User: The target is a peptide-binding protein from Roseobacteraceae, possibly a single domain: MRLLAILLCLWTLPVWATQEAWPALHDVSGVAAHDVLNIRQAPSASAPIIGSFEPDAQNIEVIRPDDHHGWGLINTGEGGGWVSLRFLTRQPGQWAGAMPPVAHCGGTEPFWFFEVTGETLSYDAMAGGARDYRITQSGPAQGRRDSFHMIAEGPQGAAIAALTARACSDGMSDRAYGLAVDLLLHGNDGWQHQTGCCSLSR

The starting binder is a nanobody: QVQLQESGGGLVQPGGSLRLSCAASGFTISKSSVSWVRQAPGEGREWVSSIIRKGDGIYYADSVKGRFTIARDNVKNTLYLLMDSLKSDDTAVYYCARLSPPKFRISWGQGTQVTVSS

Co-folded model of the target and the binder:
């Protein structure tokens, strides 16, 4: 009787689902080779088409789903568009609490940006000069599923990026962003604090 | 291809005026965020002024506010910087720049020299 009870408990354990995180990189899937994945003005199959992705397109950043989780918000040019999520496959490792594959961050007060390539954080701005930093640590905040950090070091000092999964606007376009950033730069004149948005697409 | 070409620089006395031009090709100035940036010899770059696409906002650095005017001509696809009450501290190479999301990439022109000297 005790062995049967143990086996029944193991067989009745709930299936644990990994929560989806946004933004996340996706690849086009289930689209015929001579067709395209339409980008629409609104999250509806009857909405006007404003662009397309090729059937083999990769590394598409979906900012967030619509309310019914049928459509994903993406950027095309300097504005947003919607694609059917049934034709997108989420890339592995992009779940709630996992460090997103941040590609770029930037802001407008001042005008600044950085790009991430491997372990290199390449910073530039309209004021000052370009600098490279080496990322020495990155990951989620303790006990959070929506907060992340990158710590980087270079000859001029440290760069620390704190990222939060939330709606973000760059203040200069109609693009949507799903990651906000606080960038702290330590240099010869002490600490500077800059804010902006991040994207995962290259 | 995005290209930016500055012109209109030169030698001017303190208190004088200049108009810089930036001819753009490969993009539409009225649909873009565009800026003037300057660099004096041996100095870092200094942001001067911008027109931001969203809301058509116009912004100036404190060092030039009230003396410089940024403007655009959408027919000629050209950005201007009207500089009045010039000072020796305004001596620099002036660059036209386009800021392009998502990567926030900056496309630079080749620059035009402004020298304010007696």
């Amino acid at each position: 009787m005790r062995l049967l009870a143990i086996l029944l408990c193991l067989w009745t354990l709930p299936v644990w689902a990994t929560q989806e995180a946004w933004p996340a990189l996706h690849d086009v899937s289930g689209v015929a080779a001579h067709d395209v994945l339409n980008i629409r003005q609104a999250p509806s199959a009857s909405a006007p088409i404003i662009g397309s992705f090729e059937p083999d397109a990769q590394n598409i950043e979906v900012i967030r789903p619509d309310d019914h989780h049928g459509w994903g918000l993406i950027n095309t040019g300097e504005g947003g568009g919607w694609v059917s999520l049934r034709f997108l496959t989420r890339q592995p490792g992009q779940w709630a609490g996992a460090m997103p594959p941040v590609a770029h961050c930037g802001g407008t007060e001042p005008f600044w940006f950085f790009e991430v390539t491997g372990e290199t954080l390449s910073y530039d701005a309209m004021a000052g000069g370009a600098r490279d930093y080496r990322i020495t640590q990155s990951g989620p905040a303790q006990g959070r599923r929506d907060s992340f950090h990158m710590i980087a070091e270079g000859p001029q000092g440290a760069a620390i990026a704190a990222l939060t999964a939330r709606a973000c606007s760059d203040g200069m376009s109609d693009r949507a962003y799903g990651l906000a950033v606080d960038l702290l730069l330590h240099g010869n004149d002490g600490w500077q604090h800059q804010t902006g948005c991040c994207s995962l697409s290259r | 291809q995005v290209q930016l070409q500055e012109s209109g620089g030169g030698l001017v006395q303190p208190g004088g005026s200049l108009r810089l031009s930036c001819a753009a090709s490969g993009f539409t100035i009225s649909k873009s965020s565009v800026s003037w940036v300057r660099q004096a010899p041996g100095e870092g770059r200094e942001w001067v002024s911008s027109i931001i696409r969203k809301g058509d906002g116009i912004y100036y650095a404190d060092s030039v506010k009230g003396r410089f005017t940024i403007a655009r001509d959408n027919v000629k696809n050209t950005l201007y910087l009207l500089m009045d009450s010039l000072k020796s501290d305004d001596t620099a190479v002036y660059y036209c720049a386009r800021l392009s999301p998502p990567k926030f990439r900056i496309s630079w022109g080749q620059g035009t020299q402004v020298t304010v000297s007696s």

Where do they meet?

Advisor: The nanobody's CDR3 and framework cover a hydrophobic patch formed by target F111, F113 and M126, while CDR2 meets the target loop around M172. Numbering is sequential along each chain and follows no antibody scheme. All structures and binding changes here are computed, and none is confirmed by measurement. Each mutant is built on, and compared with, the best design so far, the incumbent.

User: Does S50N in CDR2 sacrifice binding strength?

Advisor: Yes, predicted strength falls, so S50 stays. The binder's serine rests against target F111, whereas asparagine only grazes target T108 and F111. The backbone hydrogen bond between binder K54 and target M172 also disappears. The larger amide may fit poorly here and shift CDR2.

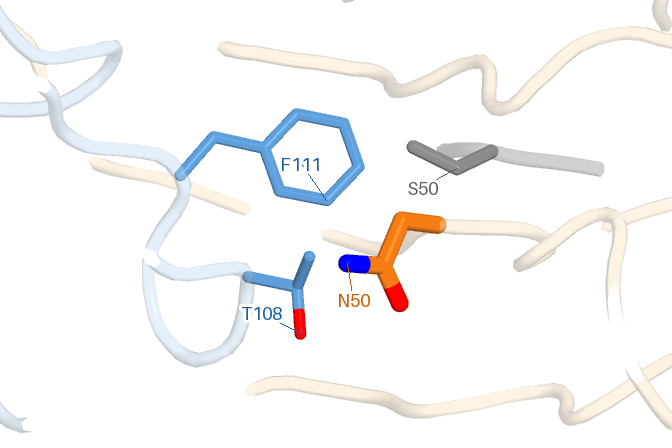
S50N beside target T108 and F111, with the old side chain gray, the new one orange and target residues blue. These views use one predicted model apiece and draw its polar contacts as dashes; the text follows the consensus of the predictions, so the two can differ.

User: Describe how the CDR2 mutant K54I binds compared with the incumbent.

Advisor: It is predicted to bind far more weakly and is dropped. Binder K54 lies against target G171, M172 and S173, with a backbone hydrogen bond to M172. The isoleucine mutant has no reliable modelled pose, so contacts cannot explain the loss. A branched, hydrophobic side chain may suit this loop less than a flexible, polar one.

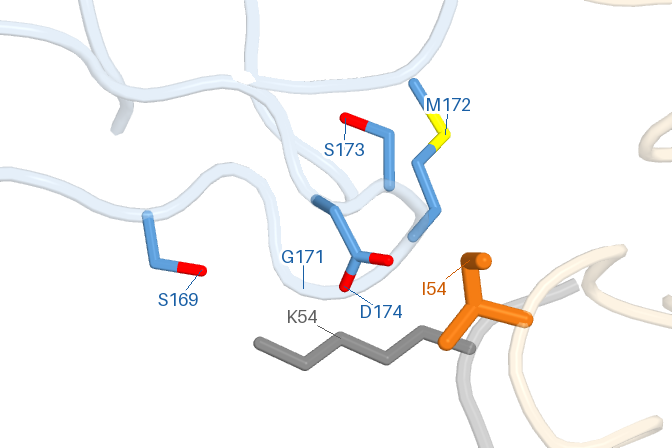
K54I near target S169 and the G171 to D174 stretch.

User: Is L99A with S100D, both in CDR3, bad news for binding?

Advisor: No, predicted binding improves greatly, and this mutant becomes the incumbent. Binder L99 touches target F111 and M172, while alanine keeps only F111. Binder S100 has no stable contact, and aspartate just brushes target F111. CDR2 also settles differently: binder S50 and I52 leave target F111 for E109, the serine making a hydrogen bond, and binder W47 gains target P110. Removing bulk may let the nanobody reseat itself, but neither swap can be credited alone.

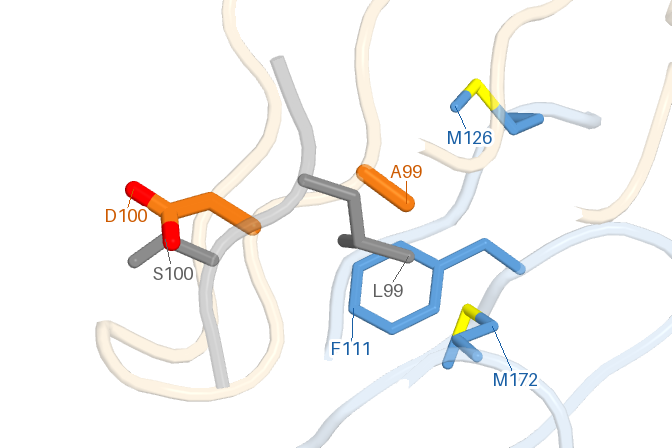
L99A and S100D with target F111, M126 and M172.

User: Is the mutant with I52P in CDR2 and P101N in CDR3 worth pursuing?

Advisor: No, it is predicted to bind worse. Binder N101 keeps proline's contact with target M172 and adds hydrogen bonds to target D170 and Y177. However, binder I52 sits against target E109, and P52 only skims E109 and G171. Proline may distort CDR2, or the new hydrogen bonds may not repay the cost of stripping water from the amide. Neither swap is kept.

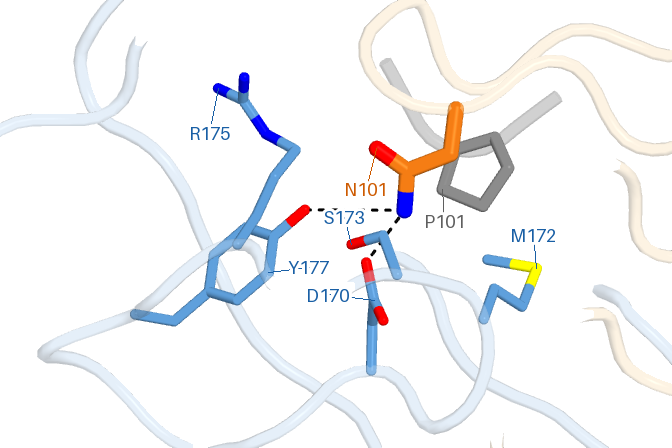
P101N among target D170, M172 and Y177.

User: Do S33D and S35G in CDR1 sacrifice binding strength?

Advisor: Yes, the predicted loss is large, so both serines stay. Binder position 33 touches target M172 with either residue, but G35 gives up serine's contact with target M126. Binder S50 and Y59 also lose their hold on target E109. Added negative charge near an acidic surface could be responsible, as could the gap and flexibility that glycine brings.

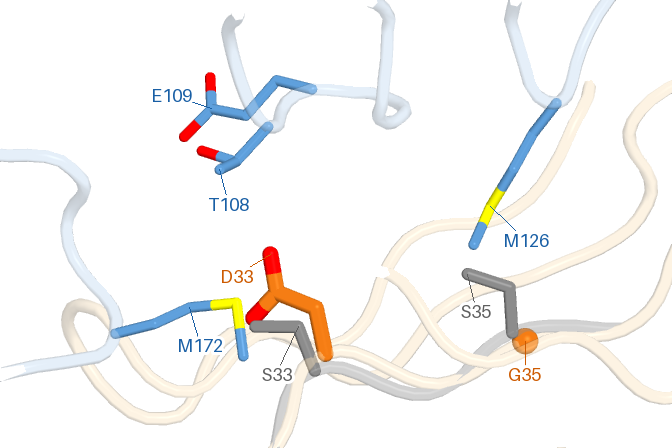
S33D and S35G with target E109, M126 and M172.

User: How does the P101V mutant bind compared with the incumbent?

Advisor: It is predicted to bind more tightly and takes over as incumbent. Binder P101 contacts target M172, and valine reaches both M172 and D170. Nearby, binder P102 gains target E78, binder F104 gains target G106, and binder R105 forms a salt bridge with target E115, though binder R53 loses a hydrogen bond to the target backbone. Valine probably offers compact packing while freeing CDR3 from proline's constraint.

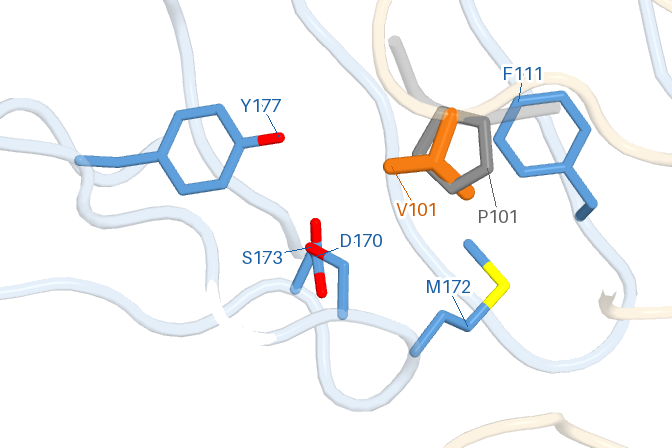
P101V beside target F111, D170 and M172.

User: Is K54R in CDR2 with R105K in CDR3 bad news?

Advisor: It is neither good nor bad in the predictions, and the incumbent stands. Binder R54 touches target G171 and M172 just as lysine does. Binder K105 loses the salt bridge to target E115 and only grazes target F111 and F113, while binder R53 gains a bridge to target D174. These changes may offset each other, or each may matter little.

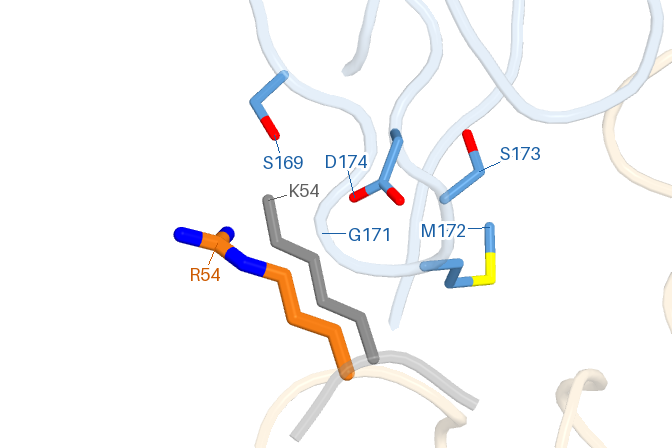
K54R near target G171, M172 and D174.

User: Is R53A in CDR2 with R105K worth pursuing?

Advisor: Not for binding, which is predicted to stay about the same. Binder R53 lightly touches target E78 and M172 through D174, and alanine retains only a faint contact with M172. Binder K105 again loses target E115, this time with no replacement bridge. Neither arginine seems essential, but the swaps are not adopted.

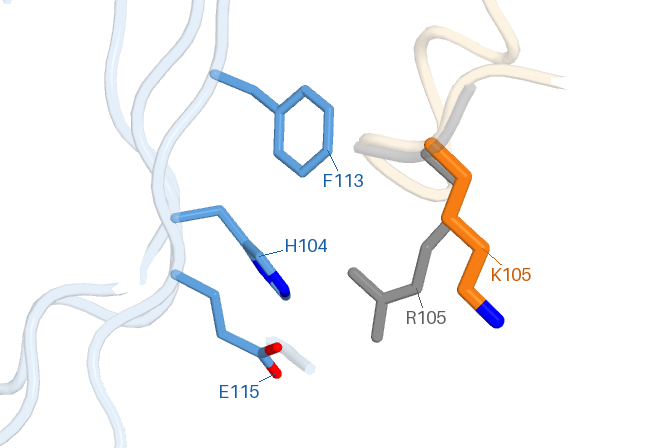
R105K with target H104, F113 and E115.

User: Do R53F and Y59F in CDR2 sacrifice strength?

Advisor: No, predicted strength is roughly preserved, leaving the incumbent in place. Binder F53 only brushes target M172, so the ring apparently finds no pocket where arginine makes its loose contacts. Binder F59 leans on target E109 as tyrosine does, suggesting that the hydroxyl is dispensable.

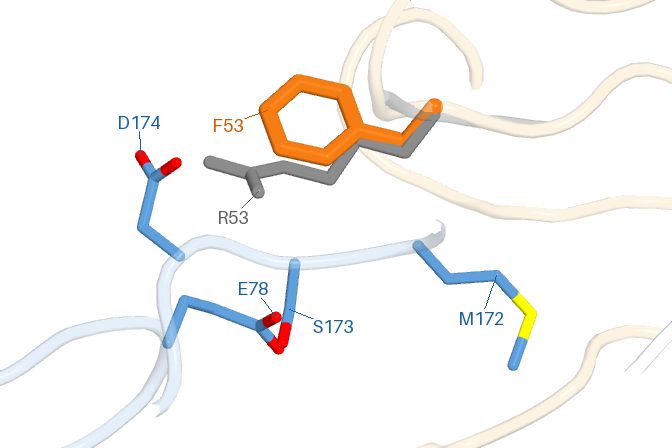
R53F near target E78, M172, S173 and D174.

User: Describe how K54Q binds relative to the incumbent.

Advisor: It is expected to bind about equally well, so K54 stays. Glutamine gives up lysine's contacts with target G171 and M172. Binder P102 also loses target R175, while binder R53 gains a salt bridge to target D174. Positive charge at binder position 54 therefore looks optional. Isoleucine's poor result, on the starting design, may reflect its shape or hydrophobicity.

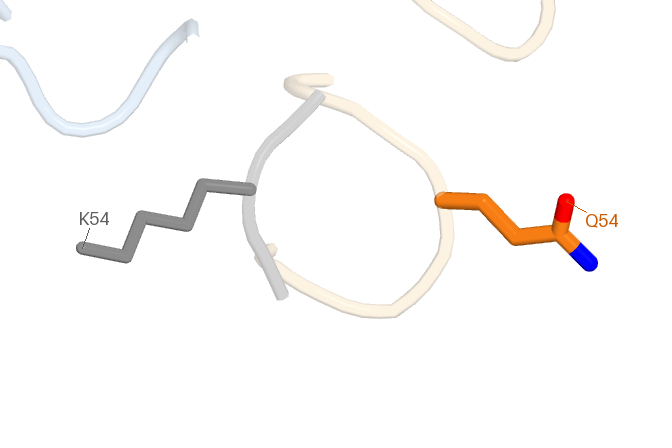
K54Q with the old binder laid onto the new pose and no target residue close enough to draw.

User: Is P102A with F104Y, both in CDR3, bad news?

Advisor: No, it is good news for predicted binding, and both swaps enter the incumbent. Binder A102 keeps proline's contact with target R175 but lets go of E78. Binder Y104 stays against target H104, C105 and F113, loses G106 and adds a hydrogen bond to target S199. Elsewhere, binder R53 bridges to target D174, binder R105 loses target E115, and binder D100 comes near the like-charged target E78. Tyrosine plausibly adds a polar anchor to the ring's packing, although removing proline may also contribute.

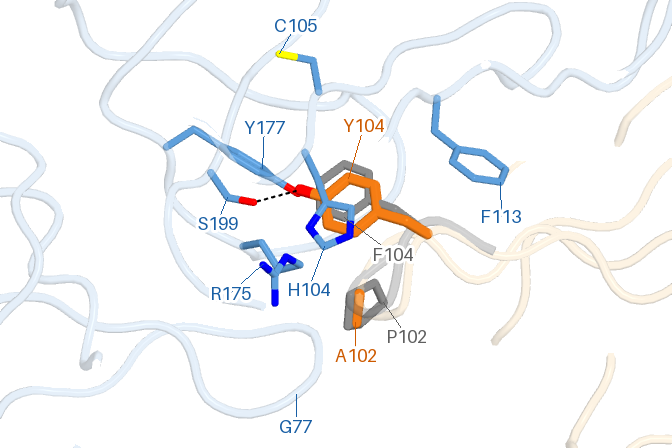
F104Y and P102A with target H104, C105, F113, R175 and S199.

User: Is G57V in CDR2 with R105K worth pursuing?

Advisor: Predicted binding is essentially unchanged, so neither is kept. Binder position 57 makes no lasting target contact as glycine or valine, and position 105 only skims target F111 and F113 with either residue. Binder R45 and W47 gain hydrogen bonds to target A125 and E109, respectively, without evident benefit.

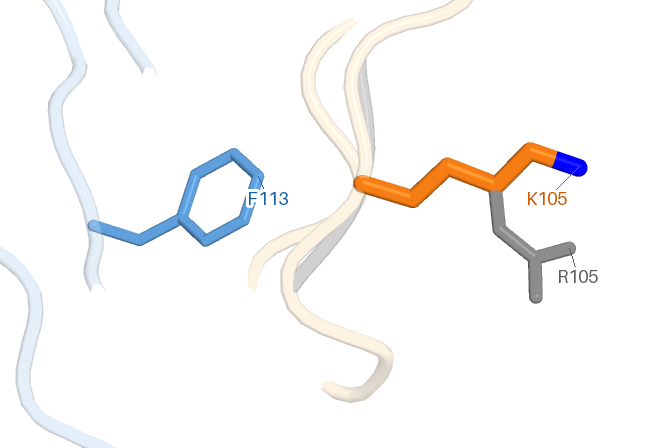
R105K beside target F113.

User: Do D100V and V101Y sacrifice binding strength?

Advisor: Yes, computed binding weakens, and the incumbent stays. Binder V100 removes the like-charge pairing with target E78 but makes no stable contact. Binder V101 touches target F111 and D170, whereas tyrosine spreads over target T108, F111 and M172 and hydrogen bonds to E109. These apparent gains do not explain the loss. The ring may be too bulky, or aspartate may help shape CDR3.

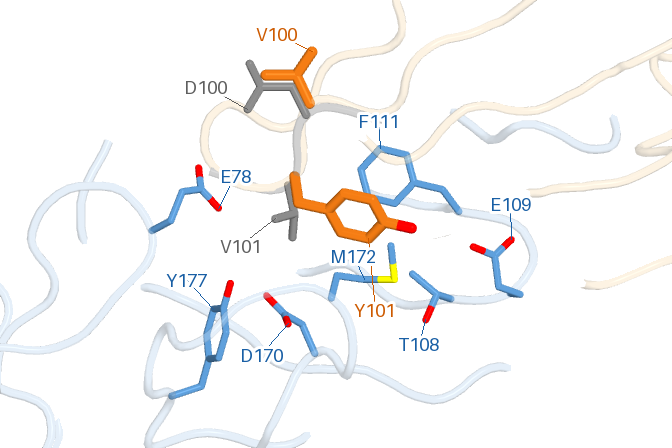
V101Y and D100V with target E78, E109, F111, D170 and M172.

User: How does the S35R mutant compare with the incumbent?

Advisor: It is predicted to bind more weakly and is set aside. Arginine keeps serine's contact with target M126 and adds a salt bridge to target E109, which binder W47 now engages too. The contacts alone do not account for the decline. Fitting a long, charged side chain beside the hydrophobic patch may cost more than the bridge returns.

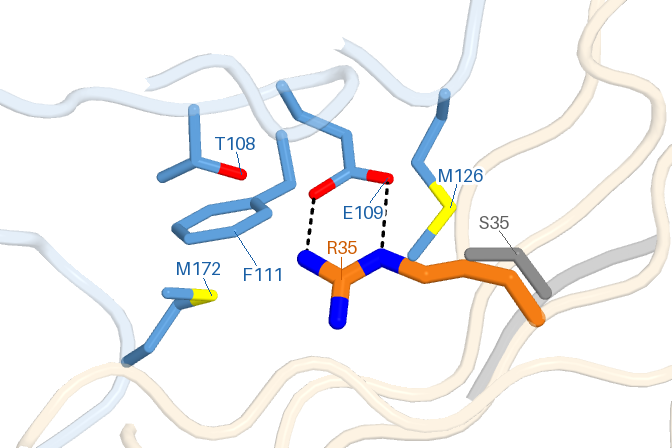
S35R among target E109, F111 and M126.

User: Is S32A in CDR1 with R105K bad news?

Advisor: No, the predicted effect is about neutral, and the incumbent holds. Neither serine nor alanine at binder position 32 steadily touches the target, and binder K105 grazes target F111 and F113 as arginine does. Both positions appear peripheral.

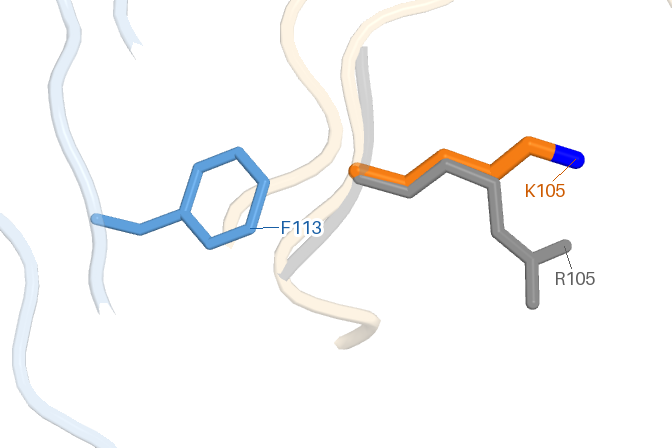
R105K next to target F113.

User: Is the binder's Y104L mutant worth pursuing?

Advisor: No, it is modelled to bind worse, so tyrosine stays. Leucine still meets target H104 and F113 and picks up E115, but loses target C105 and the hydrogen bond to S199. Hydrophobicity alone seems insufficient here, where a flat ring tipped with a hydroxyl can both cover the strands and reach a polar partner.

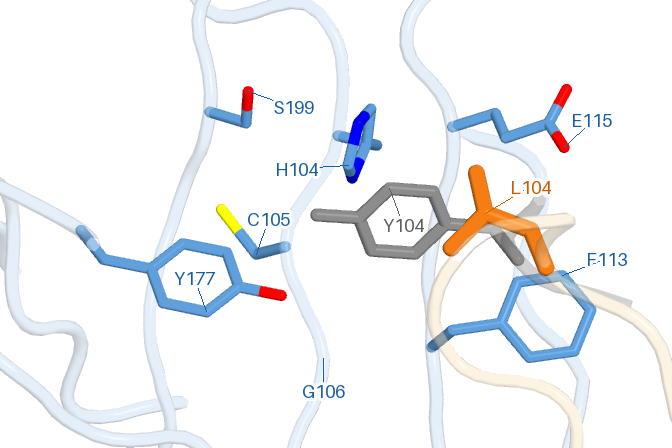
Y104L with target H104, C105, F113, E115 and S199.

User: Does V101F sacrifice binding strength?

Advisor: Yes, predicted strength drops, and valine stays. Phenylalanine keeps valine's contacts with target F111 and D170 and adds G107 and M172, so lost contacts are not the explanation. Together with the mutant carrying Y101, this suggests that an aromatic ring crowds the position or strains CDR3.

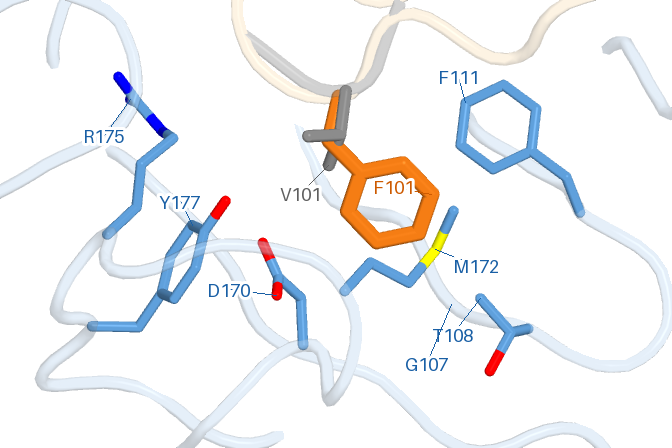
V101F among target G107, F111, D170 and M172.

User: Which design is best overall?

Advisor: The one carrying L99A, S100D, P101V, P102A and F104Y. It is predicted to bind far better than the starting nanobody, and its interface is modelled with confidence.

Its sequence is: QVQLQESGGGLVQPGGSLRLSCAASGFTISKSSVSWVRQAPGEGREWVSSIIRKGDGIYYADSVKGRFTIARDNVKNTLYLLMDSLKSDDTAVYYCARADVAKYRISWGQGTQVTVSS

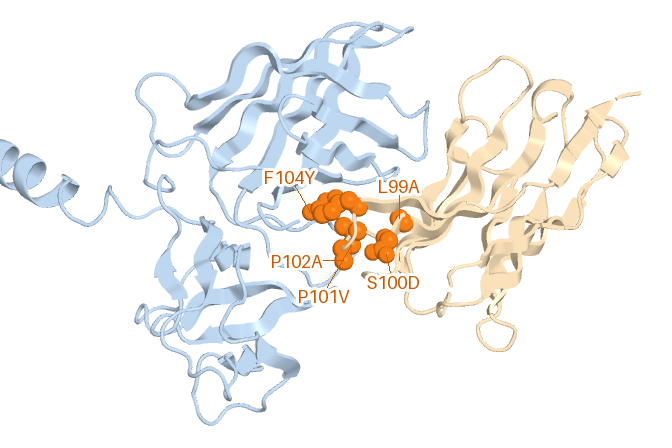
The final complex, with the target pale blue, the binder pale orange and side chains that differ from the start as orange spheres.

User: What does this target want from a binder?

Advisor: The predictions favor a CDR3 with compact side chains and one aromatic anchor. Binder A99 and V101 sit on target F111, binder A102 meets target R175, and binder Y104 covers target H104, C105 and F113 while bonding to S199. Single swaps support V101 and Y104, whereas A99, D100 and A102 are supported only as parts of pairs.

Around that core, binder S35 and the hydrophobic V37, W47, A97, I106 and W108 surround target M126. The small binder S50 hydrogen bonds to target E109, and binder I52 rests on target M172. Binder positions 32, 53, 57, 59 and 105 tolerate the swaps tried, and position 54 accepts long, polar side chains.

In the binder, the predictions disfavor aromatics at 101, leucine at 104, arginine at 35, asparagine at 50 and isoleucine at 54, along with the pairs S33D with S35G and I52P with P101N. Fit appears to matter most, since an extra salt bridge or hydrogen bond does not reliably improve predicted binding.